Side-chain requirements for binding a Capnocytophaga leucine-rich repeat protein

A largely nonpolar surface bordered by charges poses a problem of fit: a binder must cover the hydrocarbon without crowding it, while giving nearby polar groups either a partner or access to water. The site considered here, on a leucine-rich repeat domain-containing protein from Capnocytophaga, is such a surface, built from helices and loops. All structures and binding outcomes below come from computation rather than experiment.

The target sequence is: MKKYVLNQERNTLLKWLDHSSNIVDMQKDTFLKDITIIGECAFLDCITLEEVILPNKLTTIKHGAFLGCQKLTKIHIPDSVTQWEFSAFLCCESLDFSTLPKRIIETKLNQTIDMPDFIERLLYERINF

The starting minibinder is: MEELMRELMRLRREIYRTGRELRRMRDAGDESEEFYNLLVRSFNLSAKAGAVIMKLEAAQRAERRRRGQ

Backbone model:
Amino acid sequence: MKKYVLNQERNTLLKWLDHSSNIVDMQKDTFLKDITIIGECAFLDCITLEEVILPNKLTTIKHGAFLGCQKLTKIHIPDSVTQWEFSAFLCCESLDFSTLPKRIIETKLNQTIDMPDFIERLLYERINF
Amino acid sequence: MEELMRELMRLRREIYRTGRELRRMRDAGDESEEFYNLLVRSFNLSAKAGAVIMKLEAAQRAERRRRGQ
């Protein structure tokens, strides 16, 4: 049974299909261990997912990659990751960002300063007052 | 829905406060553990705010369906 979709070059995870998974260890999968990109919305609304081990060659976590992973508490981000978006973890309400590498957090200082504007724009787009 | 709105207003206030303090600390060249902890706090607050916003959106959608709108 197919658990995921990769792009043609096999460097990008496009979509995770097994929505019953609690733990995803990408380092133990023959193809996933070599990907460099977690694609846009790849794990969108994977509501059972509690832990993800990202592959050691990963460089990029794209917009919305883990959007709505409401049970996600552990994500093992390798040192190779240099590009990530906060939107990748939007609605990850169980994730304590103190458990992410300090290096990863520190790269997003300007985004955190601009966070009020981001939240207000999200409100304007999503909520009818 | 009122509970979600109250929580959202609380989170918005906290996010604004942390953003202002982070800006002040950045401008002062702060690299302390307190500065880092505030970064983490901002992300934690914002992820939760996103979740509350989505819950509010879902509640509004359900209300419209119930009223036939």

The 69-residue binder meets the target with two helices. All mutations are in the binder, and every residue cited with a number above 69 belongs to the target. Each mutant is compared with the parent sequence, the best design up to that point.

1. Relative to the parent sequence, S42L makes the predicted interaction much weaker. In the second helix, serine rests against target T112; leucine keeps this contact and reaches M115. The first helix, however, loses contacts with target M115, T112 and L109, suggesting that the larger side chain wedges it away from the surface.

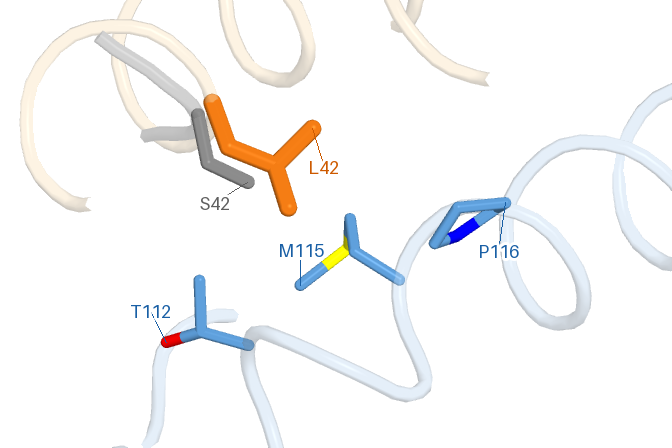
S42L beside target T112, M115 and P116, with the old side chain in gray, the new one in orange and target residues in blue. Only one of the repeated predictions is pictured each time, with dashes for its possible hydrogen bonds; the discussion ignores those that don't recur across predictions.

2. With I15T+A47L, the modelled interaction is severely undermined. Threonine retains the first helix's contacts with target M115 and P116, but brings a hydroxyl to a nonpolar patch. On the second helix, A47 only grazes the target, whereas leucine presses against F86, F89, L95 and F97, and neighbouring F43 and A51 lose contacts. Either misplaced polarity or crowding could be responsible.

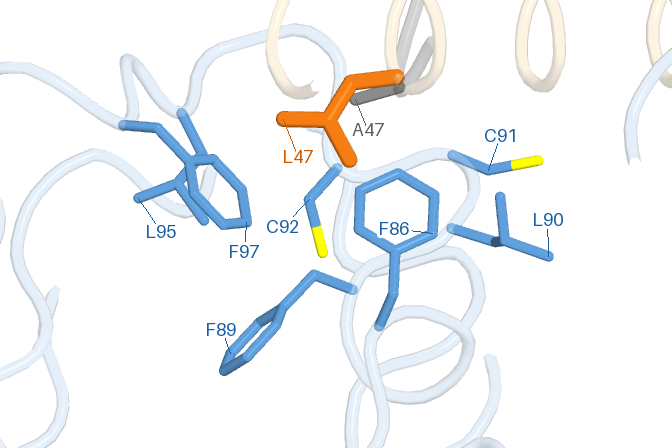
A47L among target F86, F89, C91, L95 and F97.

3. The prediction for F43W is that binding stays about level. F43, midway along the second helix, occupies a broad pocket lined by target W84, F86, F97, I105, K108, T112 and M115. Tryptophan gives up W84 and M115 but hydrogen-bonds to T112, while binder N44 loses its hydrogen bond to target D96. These changes appear to cancel, and the mutation is not kept.

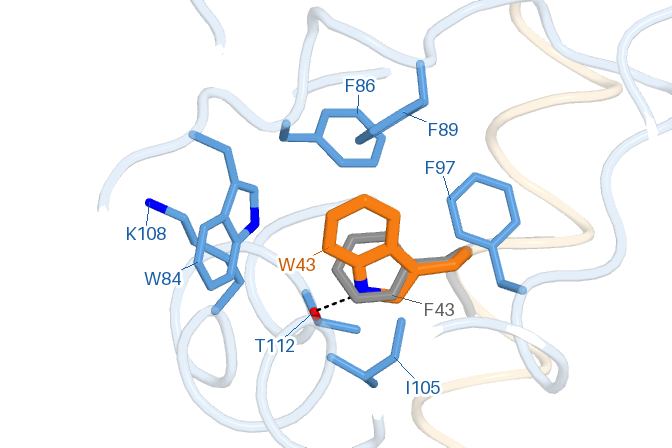
F43W with target W84, F86, F97, I105, K108 and T112.

4. For E57V, the computed result is far poorer binding. Late in the second helix, glutamate both lies against target R126 and forms a salt bridge with it. Valine preserves the contact but cannot pair with the charge. Binder contacts with target I127, N128 and F129 also lapse, so the salt bridge probably secures this end of the interface.

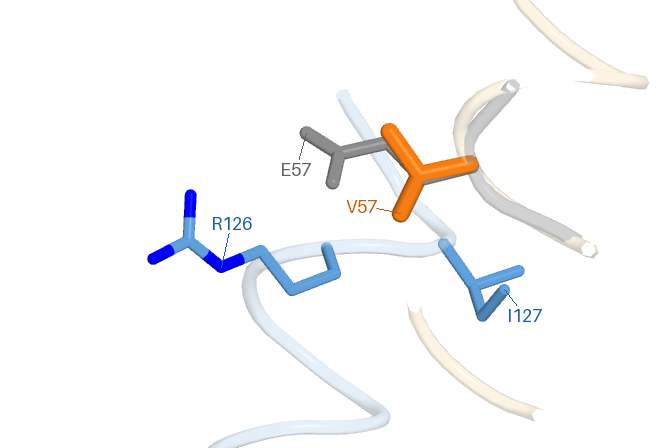
E57V next to target R126 and I127.

5. The L22Q+I53L mutant is expected to grip the target far less tightly. In the parent sequence, L22 of the first helix touches target T112, and I53 of the second nestles among L122, L123, R126 and I127. One mutation adds polarity and the other shifts a branch point, but the mutant cannot be placed reliably on the target, so its contacts offer no explanation.

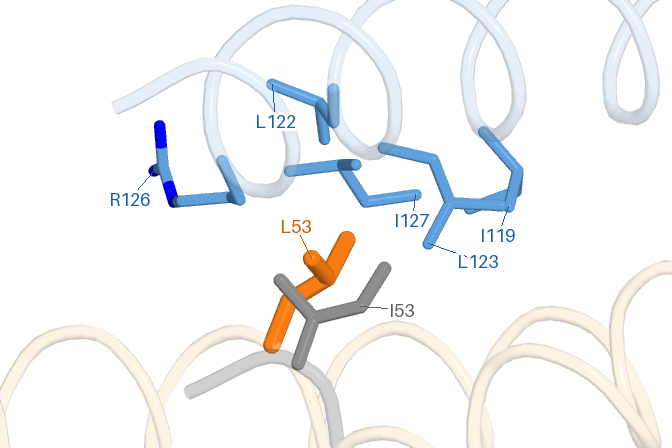
Binder position 53, the site of I53L, with target I119, L122, L123, R126 and I127.

6. Compared with the parent sequence, F43S+A49L gives a much weaker predicted interaction. Serine retains only target F86 and F97 from the pocket that phenylalanine fills. Farther along the second helix, leucine makes a firmer contact with target I119 than alanine does. The vacated hydrophobic pocket is a plausible cause, although the two mutations are not separated.

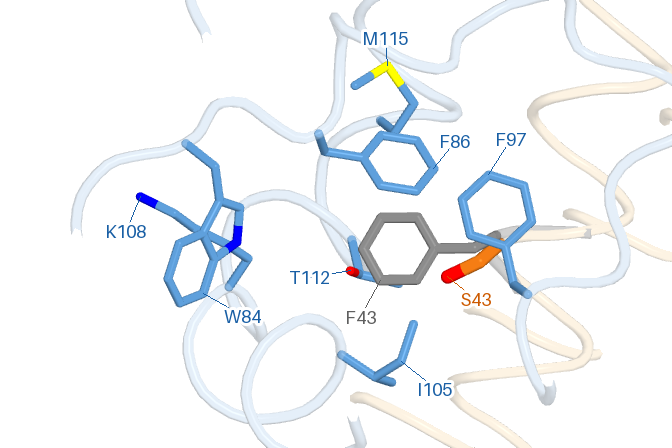
F43S in the pocket that includes target F86, F97, I105 and M115.

7. Under Y36I+F43V, the computed interaction is strongly undermined. Early in the second helix, isoleucine keeps tyrosine's contact with target K102 but exchanges I105 for E106. Valine reaches only F86, F97 and T112, so both positions let go of target I105. Lost nonpolar coverage may outweigh a new salt bridge from binder R23 to target D117; both new residues are also β-branched and less suited to a helix.

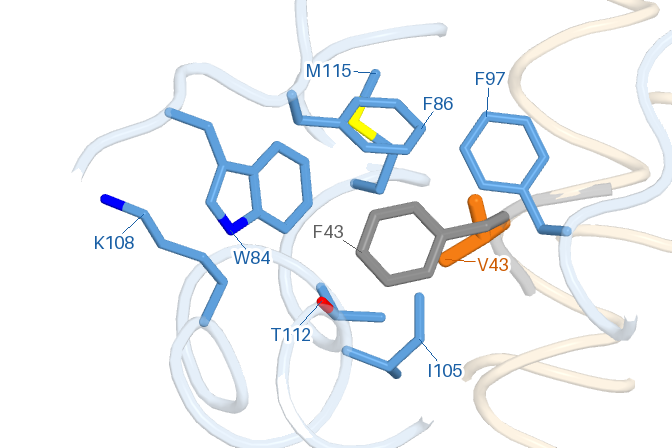
F43V with target F86, F97, I105 and T112.

8. For E31R+F43L, predicted binding goes up. Position 31, in the loop between the helices, has no steady contact as glutamate and only brushes target L109 as arginine. Leucine touches less of the pocket than phenylalanine but holds F86, F97 and I105, and binder A47 gains a backbone hydrogen bond with target C91. Leucine may let the helix seat better, though the charge reversal could also contribute. Both mutations enter the parent sequence.

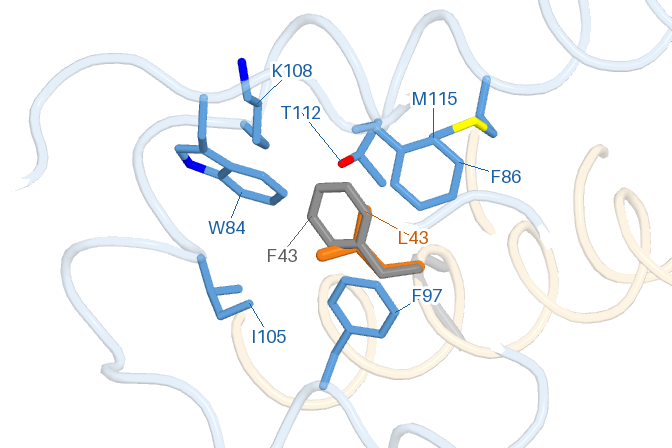
F43L with target W84, F86, F97, I105 and M115.

9. L43F+S46V yields markedly poorer binding in the model. The restored phenylalanine regains target W84, K108 and M115. One turn along, valine adds F118 and I119 to serine's contacts with F86 and M115. Yet the backbone hydrogen bond to target C91 disappears, as does the hold of binder R26 on L109 and N110. Enlarging two neighbouring side chains may overfill this region.

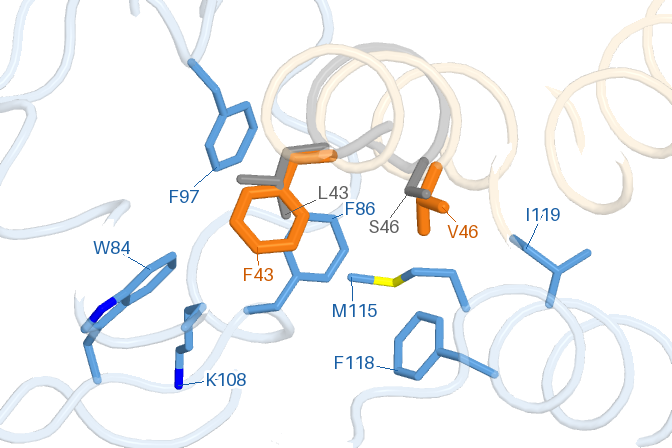
L43F+S46V against target F86, F97, M115, F118 and I119.

10. The Y16H form of the binder is predicted to grip the target more tightly. On the first helix, tyrosine only skims target P116, whereas histidine lies against P116 and E120 and hydrogen-bonds to the latter. The compact, polar ring seems well matched to this acidic edge. Binder I15 and S46 also gain target I119, though the backbone bond to C91 is lost. Y16H is carried forward.

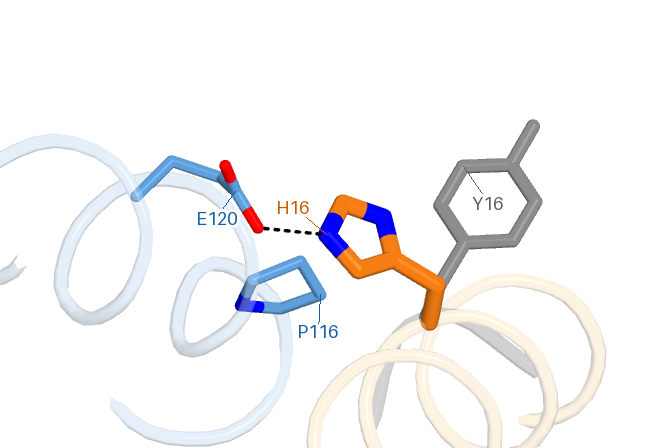
Y16H beside target P116 and E120.

11. Relative to this new parent sequence, I15L+G50A leaves the predicted interaction neither stronger nor weaker. Leucine touches target P116 and I119, just as isoleucine does. In the second helix, glycine makes only glancing contacts, while alanine sets its methyl group against target L90. Binder S42 also gains a hydrogen bond to the backbone of target T112. With no net advantage, neither mutation is retained.

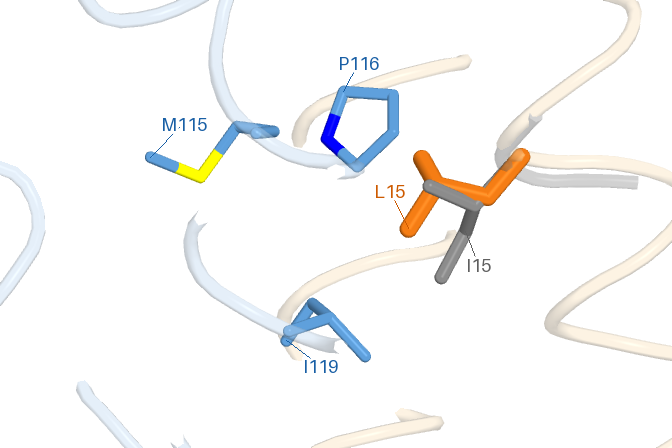
I15L, from the I15L+G50A mutant, with target M115, P116 and I119.

12. With I15L alone, the modelled interaction is undermined. Its partners remain target P116 and I119, while binder M54 shifts from target R126 to L122. These contacts do not clearly explain the decline, although isoleucine's shape may fit the patch better. Comparison with the preceding mutant suggests that G50A offsets a cost of I15L.

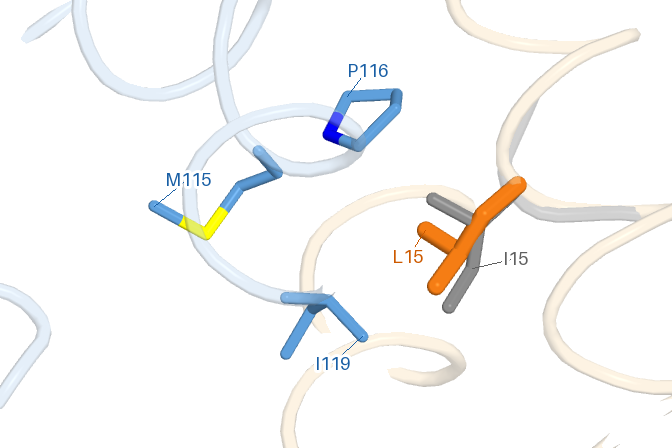
The single mutation I15L with target M115, P116 and I119.

13. For L56I, computed binding is essentially flat. Both isomers, late in the second helix, rest on target I127, and binder I15 picks up a contact with target M115. This peripheral position seems indifferent to where the side chain branches. The parent sequence keeps its leucine.

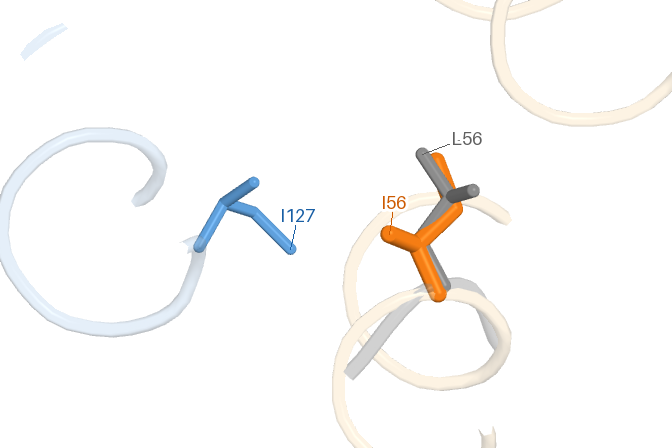
L56I against target I127.

14. The outcome for V40H is poorer predicted binding. Histidine keeps valine's contacts with target F97 and S98, but its neighbours in the second helix, Y36 and L43, both lose target I105. The salt bridge from binder K55 to target E93 also breaks. The larger, polar ring may disturb the seating of the helix, a cost that new salt bridges from binder R23 to target D114 and D117 do not repay.

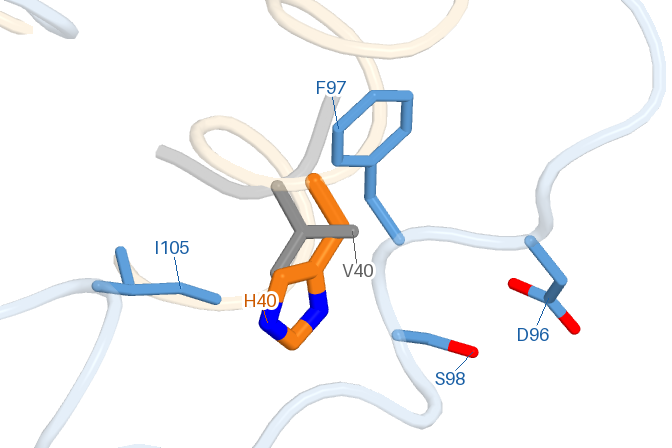
V40H near target D96, F97, S98 and I105.

15. The L22F+L56W mutant is expected to hold the target far less tightly. L22 now rests on target I113, whereas phenylalanine only grazes I113 and L109. Tryptophan at position 56 has the same partner as leucine, target I127. The hydrogen bond from binder R26 to target N110 is lost, along with some central packing, which suggests that one or both rings are too bulky.

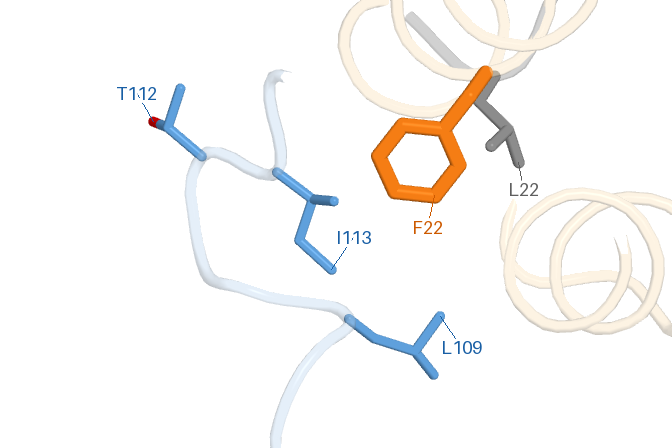
L22F near target L109, T112 and I113.

16. Against the parent sequence, R23S+L43D makes the predicted interaction much weaker. On the first helix, serine all but loses arginine's contact with target I113. Aspartate forms a salt bridge with target K108 but abandons I105 and T112, and hydrogen bonds to N110 and D96 vanish elsewhere. Stripping water from a carboxylate beside F86 and F97 probably costs more than the ion pair returns, although R23S may share responsibility.

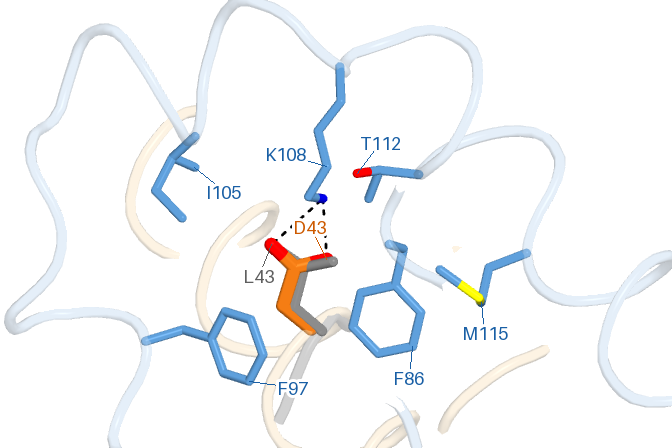
L43D with target F86, F97, I105, K108 and T112.

The best design overall is Y16H+E31R+F43L. It is predicted to bind far better than the starting minibinder, and its interface is modelled with confidence.

Its sequence is: MEELMRELMRLRREIHRTGRELRRMRDAGDRSEEFYNLLVRSLNLSAKAGAVIMKLEAAQRAERRRRGQ

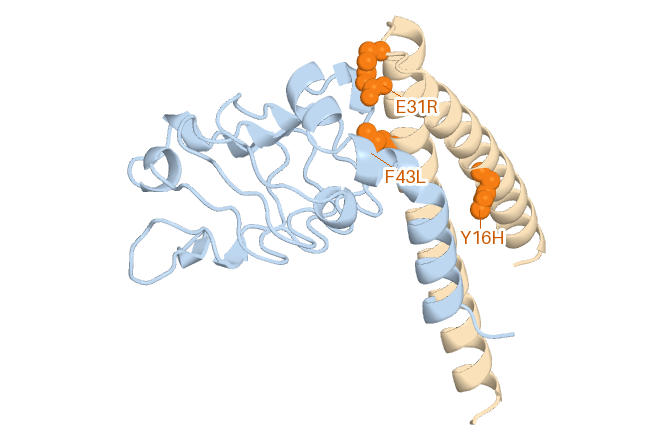
The final complex, with the target in pale blue, the binder in pale orange and side chains that differ from the start as orange spheres.

The predictions favor a closely fitted hydrophobic centre with polar partners around it. Binder position 43 is best served by a substantial nonpolar side chain against target F86, F97 and I105. Leucine, introduced together with R31, is in the best design; aromatic rings are tolerated, while serine, valine and aspartate appear only in double mutants that fare badly. Around it, the models favor valine at 40, isoleucine at 15 and a small residue at 42, and less certainly at 46 and 47. Binder L22, Y36, L39 and I53 extend the packing, though none is varied alone, and position 56 accepts leucine or isoleucine.

At the rim, the predictions favor histidine at 16 for target E120 and glutamate at 57 for target R126. These are accompanied by binder-to-target pairings of R12 with E120, R26 with N110, N44 with D96, and K55 with E93. The changes to avoid, on this computed evidence, are added bulk where the helices already lie close, a shortened or charged side chain in the central pocket, and removal of the acid that faces target R126.